# Shaping an antibody against a DUF1491 family protein

A methionine on one strand of the target, a DUF1491 family protein from Acetobacteraceae, meets both chains of the starting antibody Fv. Hydrophobic residues follow it along the strand, and charged residues flank the site. All structures and binding effects described here are predicted by computation, and none has been measured.

Target sequence: MGARLKTGLWVRAVLRRISSDGTSAMVLKKGDEDAGAVLIVLTDRSGGTGVLREDGNGWARVDATDPAGVDAYLERQKKYDPDLWIIELEMRDVSQPIERTLGSRRLDLDEEA

Starting antibody: VH: QVQLVQSGAEVKKPGASVKVSCKASGYSITGYVSHWVRQAPGQGLEWMGWIETSDGETNYAQKVQGRVTMTADTSTSTAYMDLRSLRSDDTAVYYCARSWDKVYMLVWGQGTTVTVSS VL: DIVMTQTPLSLSVTPGQPASISCKSSQSLVDSRGDDALYWYLQKPGQPPQLLIYEADLRASGVPDRFSGSGSGTDFTLKISRVEAEDVGIYYCMQDLEVPFTFGQGTKVEIK

This is the structural model for those sequences.
């Protein structure tokens, strides 16, 4: 069943699951443990950046792809929503899709495994 | 990726002041916490304090309270640490470090050697 | 101030063998969220410290999976399952439960 985990538990599960060659994750800002929204900051070693936000059953890329634009977006979101979590994913290439690896806030993590 | 670049080595006499800079590249330090940590020769790490760049709030370790001022210039993405009334036991490598909250230090600068000798 | 005590202070390890470092705090590091405010840093020769483990058991970005953290409350352990030459340096535990943030004395790890 697609029960929704508390945000803190979901974040920790994702951090433990998403260890793969060339991808790593860490919490940049903790939010509300129960129901905080989550932003994913994408980075790569070439200086690429991106941001994902939750969108329905998945993730949508925010229209801010350069470092200055990402910083401005994050600053506004932190001010607007103090309950927000910010997670960084370091990828080989930020232009590659990662959304399936993240899964949704609903419990497809039951599966995956 | 954030990279923190610090100002160069300083040699000072007792009683003088030193101001170390720490410039962030890649990301802005606006809305972020800048920490300062020092390491005396052959010794461990000592946290000196932090500054929250969005509102200028600071917190200083008691050992340096009254002698240190931490500031930030968001237009240049640069944090500063000014240590006054220098003593020989202030000889150390001074690191800046950054976090997104008032928590652990995620990214560190290369360090700035400050030597205080008569 | 919270006192952080590391043991051993020095460790000489044959390449490929495991290593284990203990950190004990003078008070519980469990914060109001139930997380342990305990961190491990490695300072390689001639380099600034780098974060290895945050919140006692979570690896930072780019840290190999041979590093693992464990423990809670006042007793914590960093383990390296197979020590490599690049792991040489001084390991520090640190707490951020309350200011001033404090570090352990450091554990120097060398290859034998």

Antibody residues are marked heavy or light, and numbering runs sequentially along each chain.

## Around the target's hydrophobic strand

What does tyrosine do in place of heavy Leu106, a CDR-H3 residue resting against target Met26?

Result: The design underperforms the starting antibody in silico. It has no reliably modelled binding position, so contacts cannot explain the loss.

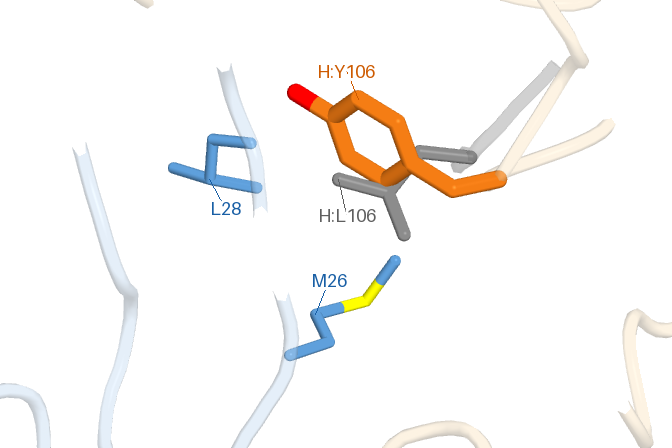
Tyrosine in place of heavy Leu106 near target Met26 and Leu28, with the old side chain gray, the new one orange and the target blue. Dashes in these pictures mark polar contacts in a single prediction; only those that persist from model to model count as bonds in the text.

How does proline in place of heavy Gly26 fare alongside arginine in place of light Tyr54? The CDR-H1 glycine has no steady target contact, while the framework tyrosine lies against target Met26 and Val27 and hydrogen-bonds to the latter's backbone.

Result: The pair scores below the start, and its placement is uncertain. A long, charged arginine may suit this hydrophobic spot poorly, but the proline could also be responsible.

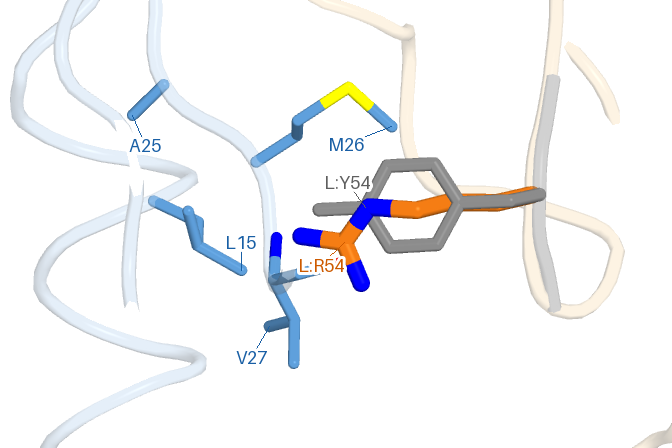
Arginine in place of light Tyr54, overlaid on the earlier pose near target Ala25, Met26 and Val27.

What about tryptophan in place of light Tyr54, facing the same target Met26 and Val27?

Result: This substitution is predicted to be damaging. No dependable pose emerges, though the larger ring may crowd the strand.

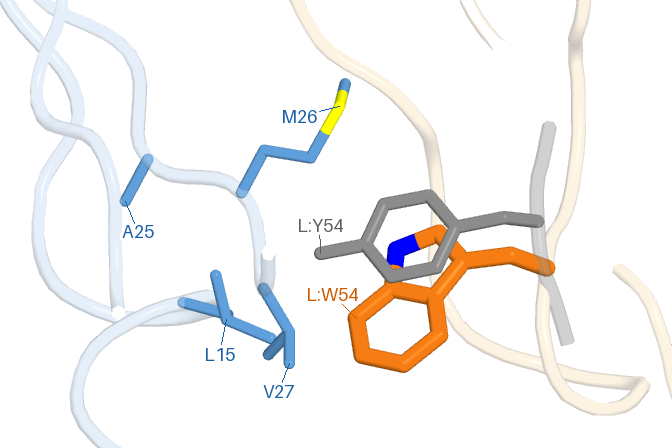
Tryptophan in place of light Tyr54, with target Leu15, Ala25, Met26 and Val27.

What happens with leucine in place of heavy Trp100, whose ring extends from CDR-H3 onto target Leu28 and Leu74?

Result: The design scores below the start. Its contacts are unresolved, but in this setting leucine may leave some of the ring's space unfilled.

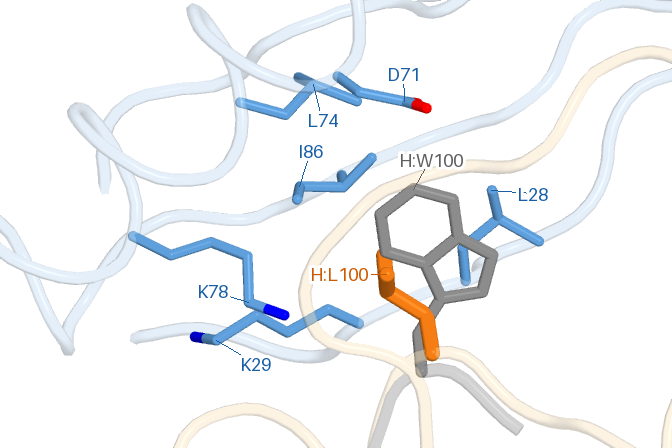
Leucine in place of heavy Trp100, with target Leu28, Leu74, Lys78 and Ile86.

## The charged flank

How does glutamate behave in place of light Leu58, a CDR-L2 residue that grazes target Arg12, Leu15 and Arg16?

Result: It underperforms leucine in silico, without a clear binding arrangement. Despite the nearby arginines, this position may need a hydrophobic side chain facing target Leu15.

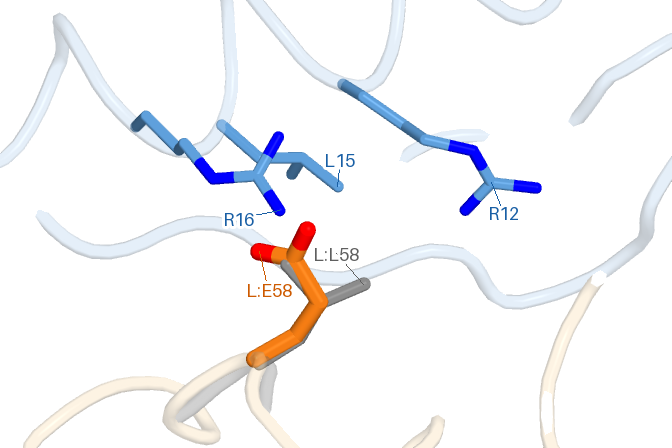
Glutamate in place of light Leu58, overlaid on the earlier pose near target Arg12, Leu15 and Arg16.

What follows from serine in place of heavy Gly31 plus aspartate in place of light Arg33? The CDR-H1 glycine has no lasting contact. The CDR-L1 arginine forms a salt bridge with target Glu33, hydrogen-bonds to the backbone of target Gly31 and lies against the similarly charged target Lys30.

Result: Together they are predicted to be damaging, and the pose is uncertain. Aspartate could repel target Glu33, although its effect cannot be separated from the serine's.

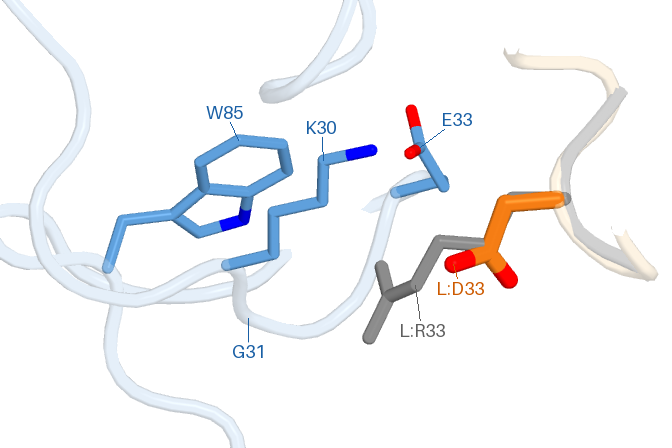
Aspartate in place of light Arg33, overlaid on the earlier pose near target Lys30, Gly31, Glu33 and Trp85.

How does the antibody respond to tryptophan in place of heavy Asp101 and arginine in place of light Asp35? The first aspartate, in CDR-H3, brushes target Leu28, Lys29 and Lys30. The second, in CDR-L1, forms salt bridges with target Arg12 and Lys30.

Result: The design scores below the start and cannot be placed reliably. Arginine plausibly turns attraction into repulsion, and the bulky tryptophan may contribute too.

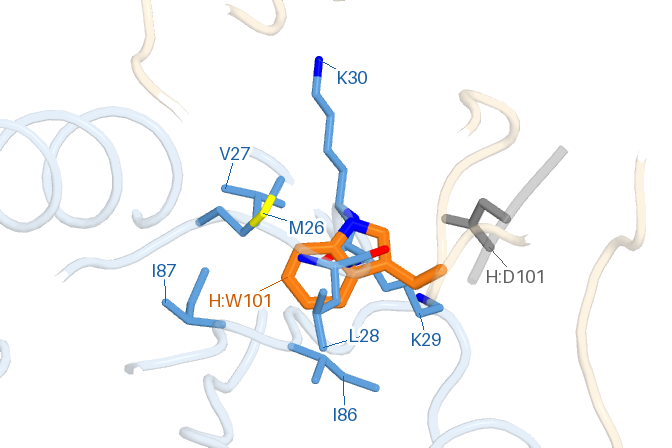
Tryptophan in place of heavy Asp101, overlaid on the earlier pose near target Leu28, Lys29, Lys30 and Ile86.

What does threonine alone do in place of light Arg33, the salt-bridge partner of target Glu33?

Result: In silico, it underperforms arginine. No trustworthy pose is available, but a short, neutral side chain would presumably forfeit that salt bridge.

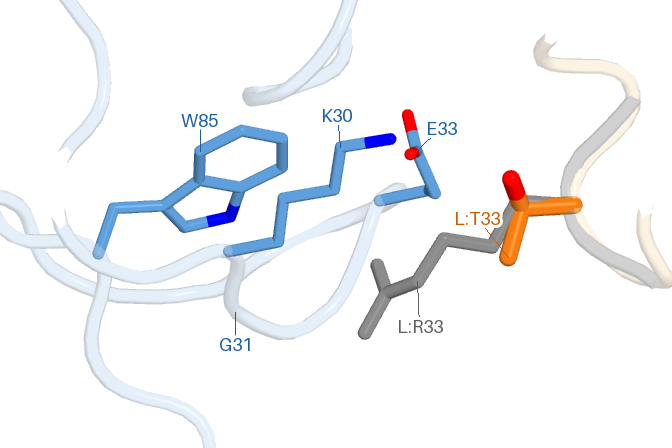
Threonine in place of light Arg33, overlaid on the earlier pose near target Lys30, Gly31 and Glu33.

And tyrosine in place of light Asp31, a CDR-L1 residue just within reach of target Lys30?

Result: The substitution is predicted to be damaging, so the start remains the best design so far. The new contacts are unknown, though losing a negative charge near the lysine is a plausible cost.

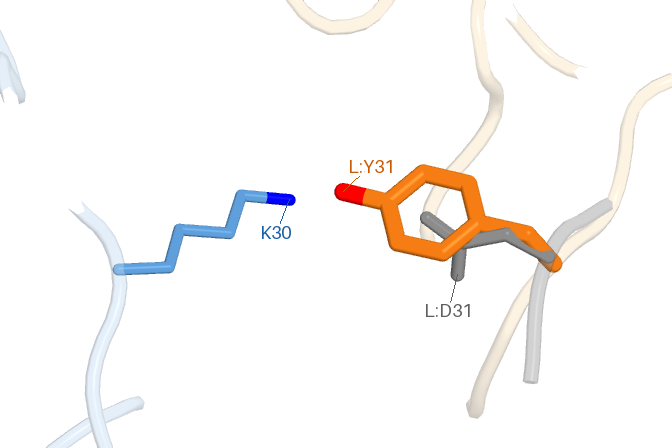
Tyrosine in place of light Asp31, overlaid on the earlier pose near target Lys30.

## The light chain across strand, helix and loop

What comes of asparagine in place of light Tyr54, whose ring covers target Met26 and Val27?

Result: This design outperforms the start in silico and becomes the best design so far. Asparagine still touches target Met26 and hydrogen-bonds to the backbone of target Ala25. Elsewhere, heavy Arg98 gains a salt bridge with target Asp71, light Leu58 settles against target Leu15, and the backbone of light Arg59 bonds to target Ser24. Light Asp35 loses its bridge to target Lys30. Since arginine and tryptophan both appeared in poorer designs, a smaller residue here may let the antibody seat better.

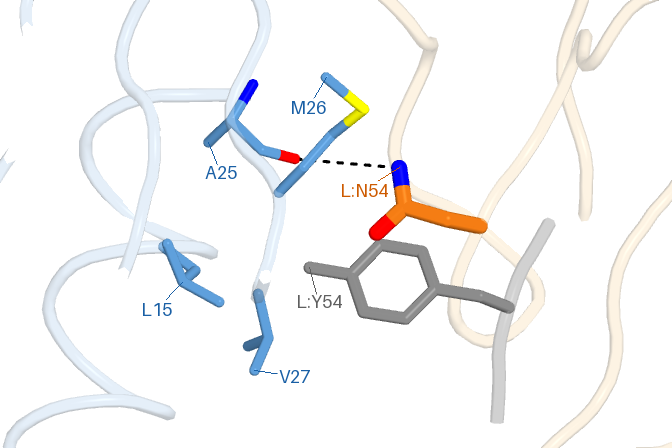
Asparagine in place of light Tyr54, with target Leu15, Ala25, Met26 and Val27.

With light Asn54 carried forward, what is the effect of threonine in place of light Leu58, now resting on the target helix at Leu15 and Arg16?

Result: The design scores far below the best design so far and has no settled pose. Like glutamate, threonine probably cannot supply leucine's hydrophobic contact.

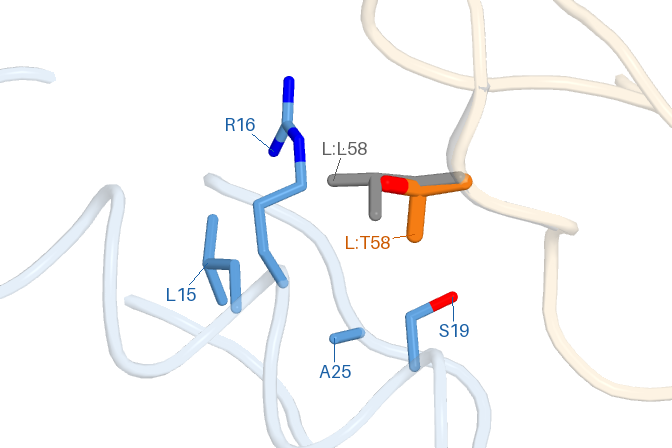
Threonine in place of light Leu58, overlaid on the earlier pose near target Leu15, Arg16 and Ser19.

How does phenylalanine fare in place of light Arg33, which now lies against target Glu33 and Trp85, close to target Lys30?

Result: It is predicted to be severely damaging, with no reliable placement. Together with the aspartate and threonine designs, this suggests that arginine's reach and positive charge matter more than bulk alone.

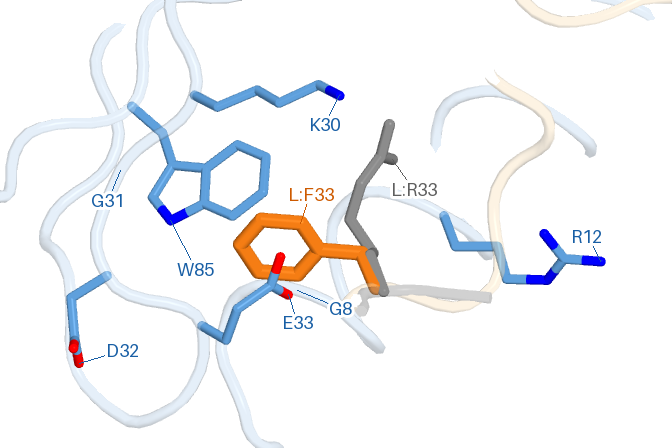
Phenylalanine in place of light Arg33, overlaid on the earlier pose near target Lys30, Glu33 and Trp85.

What does tryptophan do in place of light Asp57, a CDR-L2 residue that forms a salt bridge with target Arg16?

Result: The substitution is predicted to be advantageous and is kept. The ring spreads across target Leu15, Arg16 and Ser19, and covering this helical surface may be worth more than the salt bridge. Light Asp35 regains its bridge to target Lys30, light Ala60 meets target Met26, and light Arg59 hydrogen-bonds to the backbone of target Gly22. In exchange, light Leu58 leaves target Arg16, and light Arg59 and Ser61 lose their backbone bonds to target Ser24.

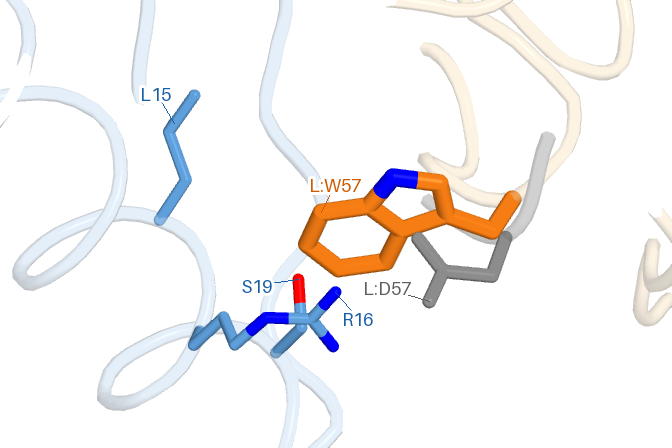
Tryptophan in place of light Asp57, with target Leu15, Arg16 and Ser19.

## The heavy-chain loops

What happens with threonine in place of heavy Val103, a CDR-H3 residue with no consistent target contact?

Result: The design scores far above the best design so far, and the threonine is carried forward. It only skims target Leu28, so direct contacts do not explain the large gain. Exchanging a methyl for a hydroxyl might favor a useful loop shape.

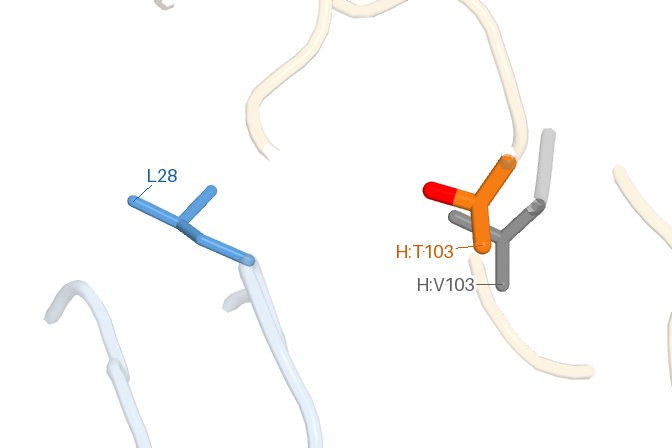
Threonine in place of heavy Val103, with target Leu28.

How do leucine in place of heavy Trp100 and tyrosine in place of heavy Leu106 behave together? By now the tryptophan touches target Leu28, Asp71, Leu74 and Glu75, and its backbone bonds to target Lys78. Heavy Leu106 touches target Met26 and Leu28.

Result: The pair outperforms the best design so far in silico, and both are kept. Heavy Leu100 contacts target Leu28 and Ile86 and retains the backbone bond, while heavy Tyr106 rests on target Leu28. Each was predicted to be damaging alone in the starting antibody. They may complement each other or depend on the intervening substitutions, and these designs cannot distinguish the two explanations.

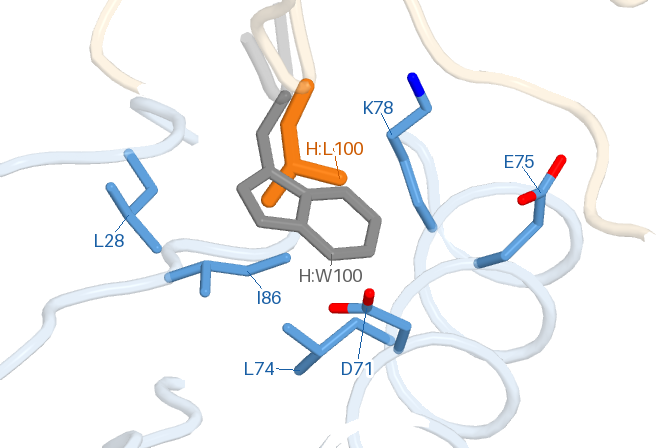
Leucine in place of heavy Trp100, with target Leu28, Asp71, Leu74, Glu75, Lys78 and Ile86.

What about serine in place of heavy Thr30, a CDR-H1 residue that hydrogen-bonds to target Glu75 through both backbone and side chain?

Result: Serine is predicted to be tolerated, scoring about level with threonine, which stays. It makes only faint contact with target Glu75, suggesting that those bonds contribute little overall.

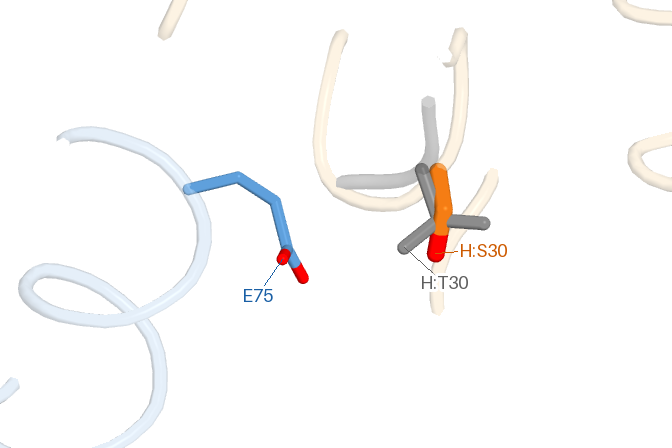
Serine in place of heavy Thr30, with target Glu75.

## The whole interface

The best design overall scores far above the start and has a confidently predicted interface. It carries light Asn54 and Trp57 with heavy Leu100, Thr103 and Tyr106.

Final antibody: VH: QVQLVQSGAEVKKPGASVKVSCKASGYSITGYVSHWVRQAPGQGLEWMGWIETSDGETNYAQKVQGRVTMTADTSTSTAYMDLRSLRSDDTAVYYCARSLDKTYMYVWGQGTTVTVSS VL: DIVMTQTPLSLSVTPGQPASISCKSSQSLVDSRGDDALYWYLQKPGQPPQLLINEAWLRASGVPDRFSGSGSGTDFTLKISRVEAEDVGIYYCMQDLEVPFTFGQGTKVEIK

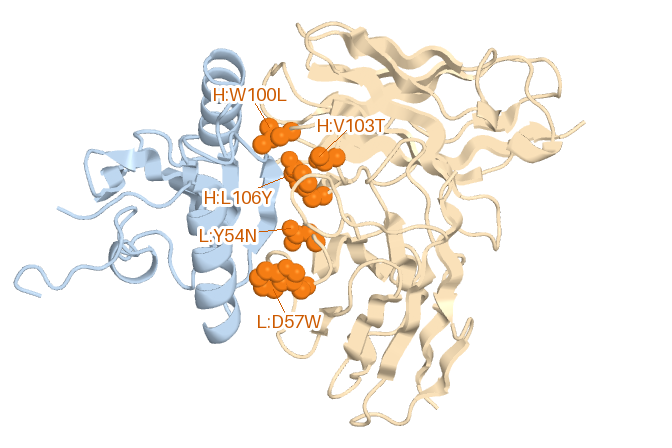
The final complex, with the target pale blue, the antibody pale orange and side chains that differ from the start as orange spheres.

Along the target strand, the predictions favor a compact polar residue at light 54, where asparagine ends up bonding to the backbone of target Ala25 and Val27 while touching Met26. Beside target Leu28, they favor heavy Thr103 and, in the final setting, heavy Leu100 paired with Tyr106. On the helix around target Leu15, they favor a broad aromatic ring at light 57 and hydrophobic leucine at light 58.

At the charged flank, the predicted preference is for complementary charges: light Arg33 facing target Glu33, light Asp31 facing target Lys30 and, on less direct evidence, light Asp35 bridging target Arg12 and Lys30. The predictions argue against removing or reversing these charges, putting bulky residues at light 54 or polar ones at light 58, and assuming that either substitution at heavy 100 and 106 helps alone.